Antibody Fv variants against a bacterial ester cyclase

The target was a bacterial ester cyclase: MTTTLETSQAALGTAIDRWNAGDLEGYLRIYDADVLVHGFGPEPLDKAGVRAFYEALTAAFPGSRIELHDTFGSGDRIVSRFTLSGTHDGEFMGVPATGNPIAMNGITILRMRDGVCLERWTSTDLLSVLVQIGAMPAPA

The starting Fv, numbered sequentially along each chain, was: VH: QVQLVQSGAEVKKPGASVKVSCKAFGYIFFLGAIHWVRQAPGQGLEWVGWIIVLYDYINYAQKFQGRVTMTRDTSISTAYMELSRLRSDDTAVYYCARAKPGHAGFAIWGQGTMVTVSS VL: DIQMTQSPSSVSASVGDRVTIACRASESIKKFLNWYQQRPGKAPQLLIYAADNLESGVPSRFSGSGSGTDFTLTINSLQPEDFATYYCQQYENLPTTFGGGTKLEIK

Here is the predicted structure of the unmutated complex.
Amino acid sequence: MTTTLETSQAALGTAIDRWNAGDLEGYLRIYDADVLVHGFGPEPLDKAGVRAFYEALTAAFPGSRIELHDTFGSGDRIVSRFTLSGTHDGEFMGVPATGNPIAMNGITILRMRDGVCLERWTSTDLLSVLVQIGAMPAPA
Amino acid sequence: QVQLVQSGAEVKKPGASVKVSCKAFGYIFFLGAIHWVRQAPGQGLEWVGWIIVLYDYINYAQKFQGRVTMTRDTSISTAYMELSRLRSDDTAVYYCARAKPGHAGFAIWGQGTMVTVSS
Amino acid sequence: DIQMTQSPSSVSASVGDRVTIACRASESIKKFLNWYQQRPGKAPQLLIYAADNLESGVPSRFSGSGSGTDFTLTINSLQPEDFATYYCQQYENLPTTFGGGTKLEIK
């Protein structure tokens, strides 16, 4: 019998496999229709906002890949530490393509039910990406 | 549908300041940059500066350094450009503009705000 | 600052003509060049990005070419709606800068 945690880990793994295969629609299926995703900016994103955010990422970093480093959880929560890696081949946050490699690190918490993400809290290091593409100086 | 809507025309005297607003619709406001571009009557386009919205990171064209301030309020998806110590040669239409995700061409422009500076 | 020089400053042409507009950068901007169309009283509209990529919804009679310092915009088989002013813009370096414009008038 598969546990709730095992179901959540499998759902996340499947979503990441779809992203890594270039299947954005397939990746987005992990999110409930009424999902809220916190932590990318000052306001939470609904599902349409999450789609727009990831469309912008795929346009800026075509063929980017996500690697999950740690994944664990308790109850209806799953936590994952990840890296998105790619090449800056499109505009990102107002910055034209540079050709620079990027690594975008993050930690995220997903509240899950029956393999579907109902709510997410992420700490994703977008500022480091801007530094890596030369848009901002490295912090002192 | 992505749209930028600007505040209305302004008439100012030399030495005054003007603040132009640019409200974003149909797009995640913090997920990009807003550029400001002006065009004097019968003249070409001149970049004034930009703001990376999420991080409030700004560059101004040298010509405007010290007279322009760009700000934003993410709670109402609005960017602002304030130009101080106005001169008659600041008379222009002021545009806000942004790129679509993926390329840096300004695909989306506000309708423009005419600022007239006259004595 | 990178200076952008557009030529000619104006051109008269007839519907159906082919027109080319040149843009020269004061130093290499690789392919980081955009083209805009501006009709009187309207905001500019993006035509071409990254020197030779057609923006979505722009007719295929428009094309861009060039790299380095020399760029061209070509309009094949002019239509009545194409009579406007055209601007190039470099975005290799800040400040991003525009050419002086080329006014395309009906003959």

Every structure and binding effect described here was computed, and none was measured.

The first candidate was heavy-chain A33Y, in CDR-H1, where the alanine only grazed target M93 and G94. The predicted effect was strongly negative, and the start remained the baseline. No reliable pose emerged, but a tyrosine ring was probably too large for a position so close to the target loop.

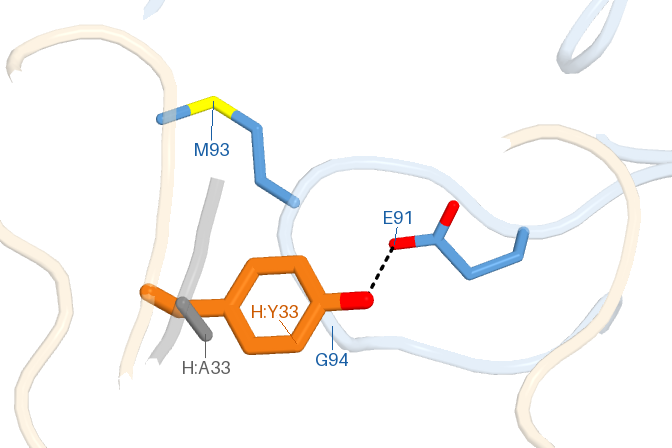
Heavy-chain A33Y beside target E91, M93 and G94, with the old side chain in gray, the new one in orange and target residues in blue. Each close-up shows one of several predicted models, with close polar atoms joined by dashes; the text counts only contacts that most of the models share.

Heavy-chain A33I replaced the same alanine with a branched aliphatic residue. By the model, this candidate was less likely to bind than the baseline. The isoleucine rested against target M93, and heavy-chain I52 reached target A135 and M136. However, heavy-chain W50 and P101 lost target G94 and A56, respectively, and the backbone-to-backbone hydrogen bond between heavy-chain G102 and target E91 disappeared. Extra bulk here seemed to shift the surrounding interface.

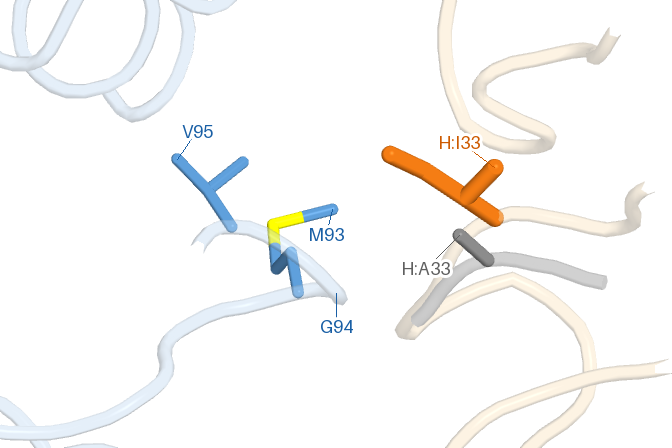
Heavy-chain A33I with target M93, G94 and V95.

Next came heavy-chain F30L together with Y55V. F30, in CDR-H1, had covered target F40, G41, P42 and L45. Heavy-chain Y55, in CDR-H2, had lain against target M93, L126, L127, L130 and M136 and hydrogen-bonded to the L127 backbone. The pair had a large negative predicted effect and was dropped. The complex could not be modelled with confidence. Shrinking both aromatics plausibly removed too much hydrophobic surface, though neither edit was tested alone.

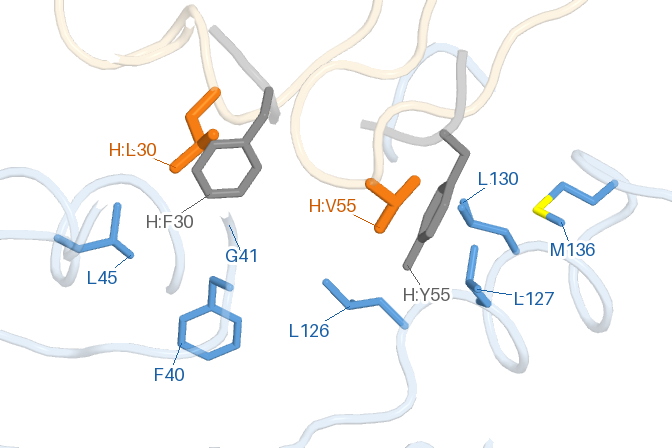
Heavy-chain F30L and Y55V among target F40, L45, L126, L127, L130 and M136.

Another candidate combined heavy-chain F30E, at that same F40 to L45 patch of the target, with heavy-chain K100R in CDR-H3, where the lysine had brushed target E91. It was far less likely to bind, by the model, and again gave no trustworthy pose. Placing a carboxylate on a nonpolar surface would be costly, but a contribution from K100R could not be excluded.

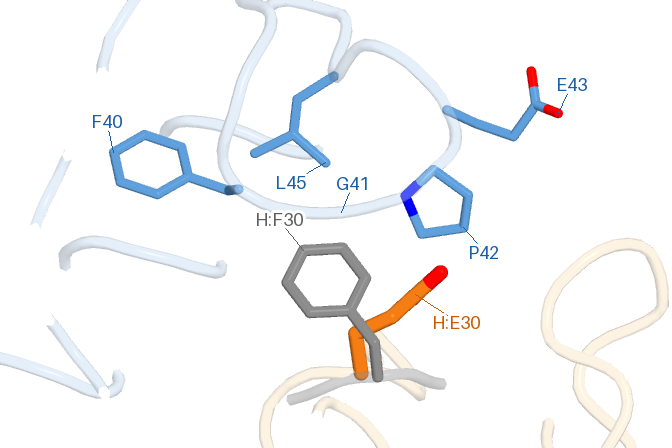
Heavy-chain F30E near target F40, G41, P42, E43 and L45.

Heavy-chain I28W and H103R were then tried together. I28, in CDR-H1, had nestled against target L45 and the helical G49, A52 and F53, while heavy-chain H103, in CDR-H3, hardly reached target E91. The predicted effect was negative, so the baseline stood. The tryptophan kept only target A52, and the arginine bonded to E91 through its backbone. The broad indole may have fitted the helix poorly, although the two effects were not separated.

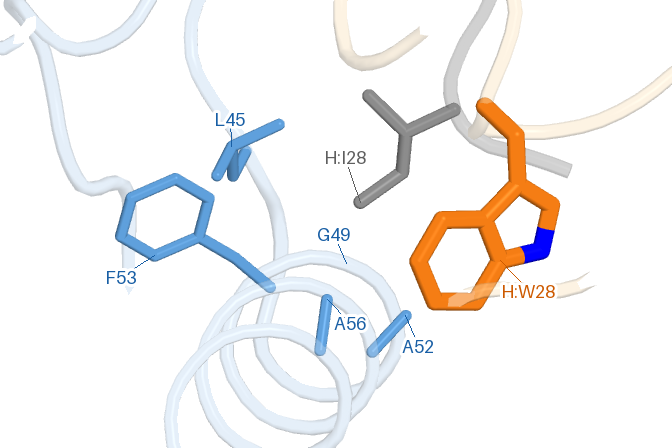
Heavy-chain I28W with target L45, G49, A52, F53 and A56.

Heavy-chain A99S changed a CDR-H3 alanine that leaned on target E91. The model made this candidate more likely to bind, and it became the baseline. The serine formed a hydrogen bond to E91, probably giving the glutamate a more suitable partner than a methyl group while adding little volume.

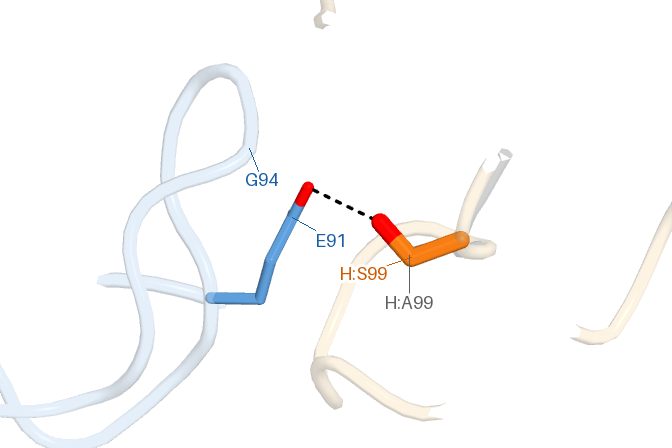
Heavy-chain A99S next to target E91 and G94.

On that background, heavy-chain F30W enlarged the ring lying over target F40, G41, P42 and L45. Its predicted effect was positive, and it was carried forward with A99S. The tryptophan preserved those contacts and also reached target F53. A larger aromatic face apparently spanned the loop and the neighbouring helix, consistent with the poor showing of the pairs containing leucine or glutamate here.

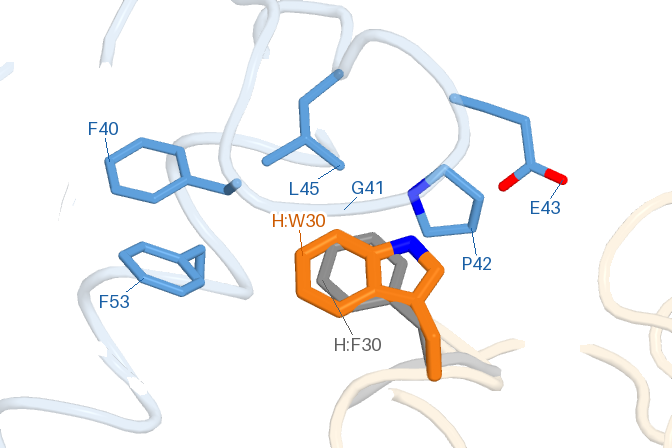
Heavy-chain F30W with target F40, G41, P42, L45 and F53.

Heavy-chain I28L moved the branch point of a side chain that now touched target G49, A52 and F53. The predicted effect was about neutral, and the baseline kept isoleucine. Leucine held A52 and F53 but not G49, suggesting that a similarly sized aliphatic residue could do much the same job.

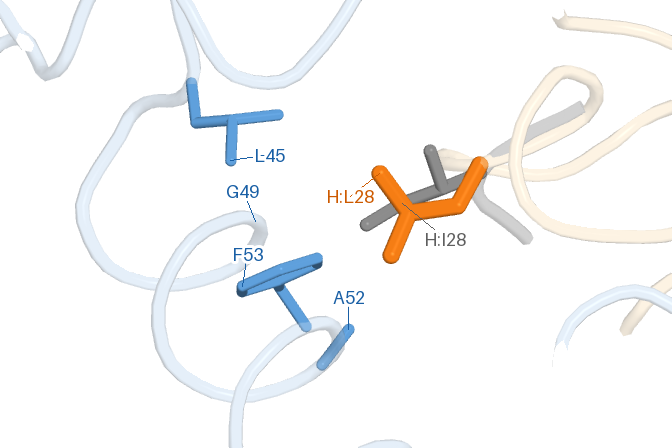
Heavy-chain I28L alongside target L45, G49, A52 and F53.

In CDR-H2, heavy-chain L54F replaced a leucine that sat against target M93. This candidate was much less likely to bind, by the model, and was set aside. The phenylalanine kept M93 and added target G41 and P42. Heavy-chain W30 also reached target M93, and heavy-chain G102 gained a backbone hydrogen bond to target E91. These contacts did not explain the result, a reminder that more contact need not mean a better fit.

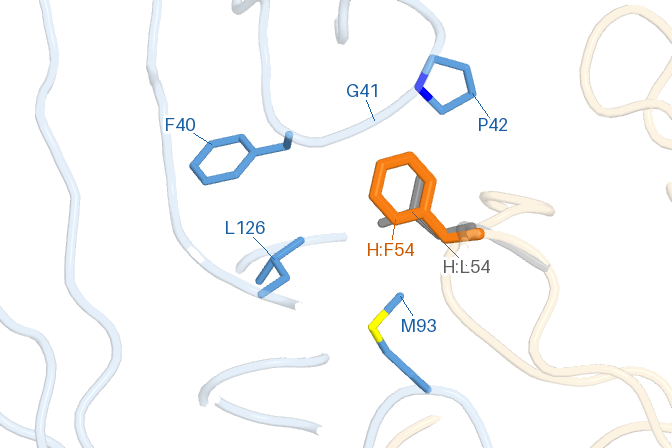
Heavy-chain L54F among target F40, G41, P42, M93 and L126.

Heavy-chain G32W put an indole on a CDR-H1 glycine that had only skimmed target M93 and G94. A strongly negative predicted effect left the baseline unchanged. The tryptophan pressed against target E91, while heavy-chain I28 lost target A52 and heavy-chain P101 lost target A56. As at the adjacent position 33, bulk probably pushed the binder out of place.

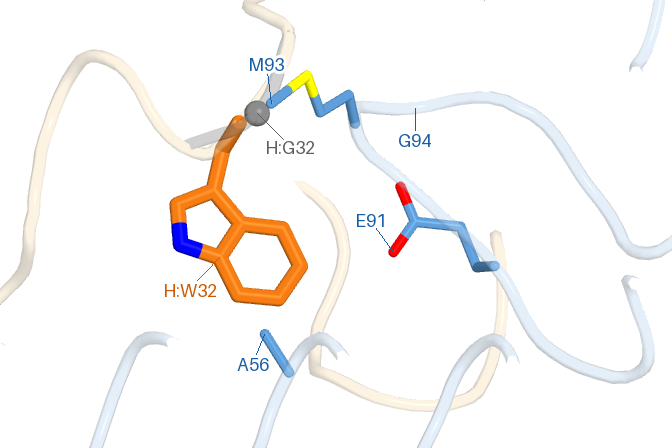
Heavy-chain G32W with target A56, E91, M93 and G94.

Heavy-chain I28A and L31V shortened two CDR-H1 side chains, the former in contact with target G49, A52 and F53 and the latter with target F53, A56 and M93. By the model, binding became far less likely, and neither edit was kept. The alanine had no consistent target contact and the valine retained only F53. New contacts from heavy-chain W50 to target V95 and light-chain F32 to target A97 apparently did not offset the thinner coverage of the helix. Each edit's share remained unknown.

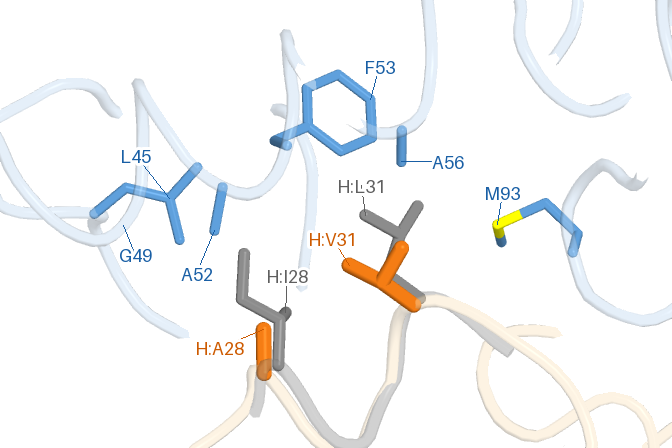
Heavy-chain I28A and L31V near target G49, A52, F53, A56 and M93.

Heavy-chain Y57P altered a CDR-H2 tyrosine resting on target M136 and P137. The predicted effect was negative and large, so the tyrosine stayed. Proline touched only M136, although heavy-chain W50 gained target V95 and heavy-chain G102 gained a backbone hydrogen bond to target E91. Losing the ring, constraining the backbone, or both could have been responsible.

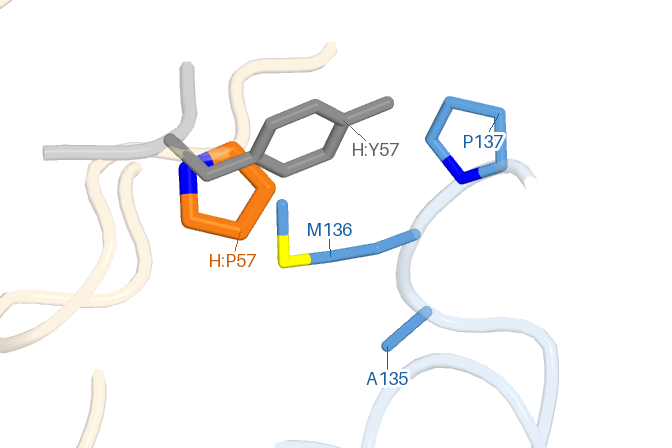
Heavy-chain Y57P beside target A135, M136 and P137.

Heavy-chain W30F was paired with P101V in CDR-H3. The tryptophan had covered target F40, G41, P42, L45 and F53, and the proline had met target A56. The model rated this candidate less likely to bind than the baseline, which was retained. Valine still touched A56, but phenylalanine fell short of F53. Given the earlier result for F30W alone, the reversal probably explained at least part of the decline.

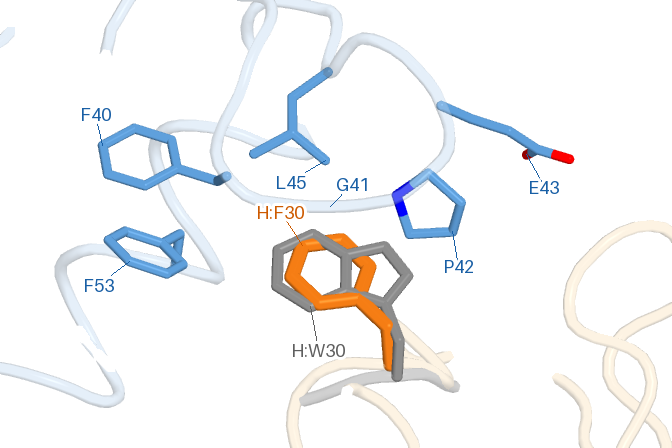
Heavy-chain W30F with target F40, G41, P42, L45 and F53.

Heavy-chain H103Q came with light-chain F32R, in CDR-L1. The histidine had made only glancing contact with target E91, as had the phenylalanine with target A97. Together they had a positive predicted effect, and both edits entered the baseline. The glutamine remained marginal at E91, while the arginine hydrogen-bonded to the A97 backbone. Heavy-chain G102 gained a backbone hydrogen bond to target E91, and heavy-chain A104 lost target P96. A long hydrogen-bond donor plausibly suited the target's loop backbone, but neither edit could be credited alone.

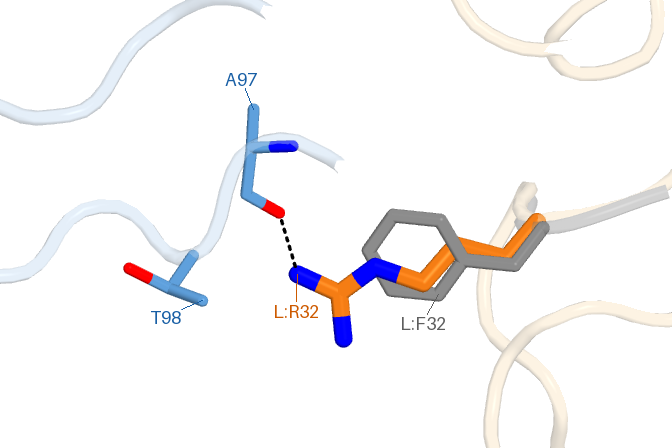
Light-chain F32R next to target A97 and T98.

The best design overall carried heavy-chain F30W, A99S and H103Q plus light-chain F32R, and by the model it was far more likely to bind than the start: VH: QVQLVQSGAEVKKPGASVKVSCKAFGYIFWLGAIHWVRQAPGQGLEWVGWIIVLYDYINYAQKFQGRVTMTRDTSISTAYMELSRLRSDDTAVYYCARSKPGQAGFAIWGQGTMVTVSS VL: DIQMTQSPSSVSASVGDRVTIACRASESIKKRLNWYQQRPGKAPQLLIYAADNLESGVPSRFSGSGSGTDFTLTINSLQPEDFATYYCQQYENLPTTFGGGTKLEIK

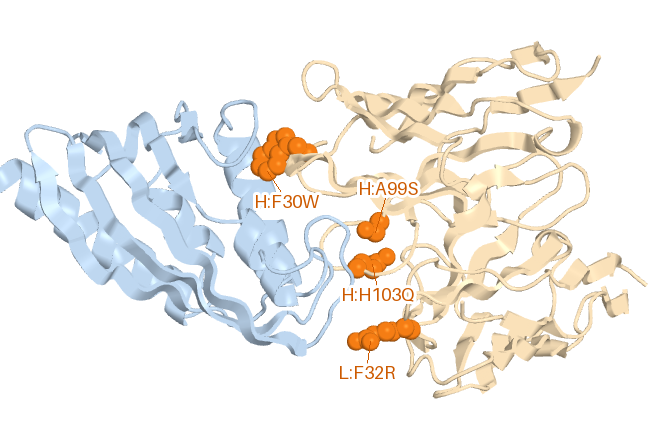
The whole final complex, with the target in pale blue, the binder in pale orange and side chains that differ from the start as orange spheres.

Overall, the predictions favored hydrophobic coverage of the target's nonpolar patches. Target F40, G41, P42, L45 and F53 were best served by a large aromatic at heavy-chain 30, with tryptophan ahead of phenylalanine. The helix around target A52 and F53 suited isoleucine or leucine at heavy-chain 28, alongside leucine at 31. In the best design, heavy-chain Y55 covered target M93, L126, L127 and L130 and bonded to the L127 backbone, while heavy-chain Y57 covered target M136 and P137. The evidence for positions 31 and 55 came only from paired edits.

Along the target loop from E91 to A97, the predictions favored hydrogen-bond partners: serine at heavy-chain 99, the backbone of heavy-chain G102 and, less certainly, arginine at light-chain 32. They argued against added bulk at heavy-chain 32 and 33, phenylalanine at 54, proline at 57, and combinations that shrank the main hydrophobic side chains or put a charge among them.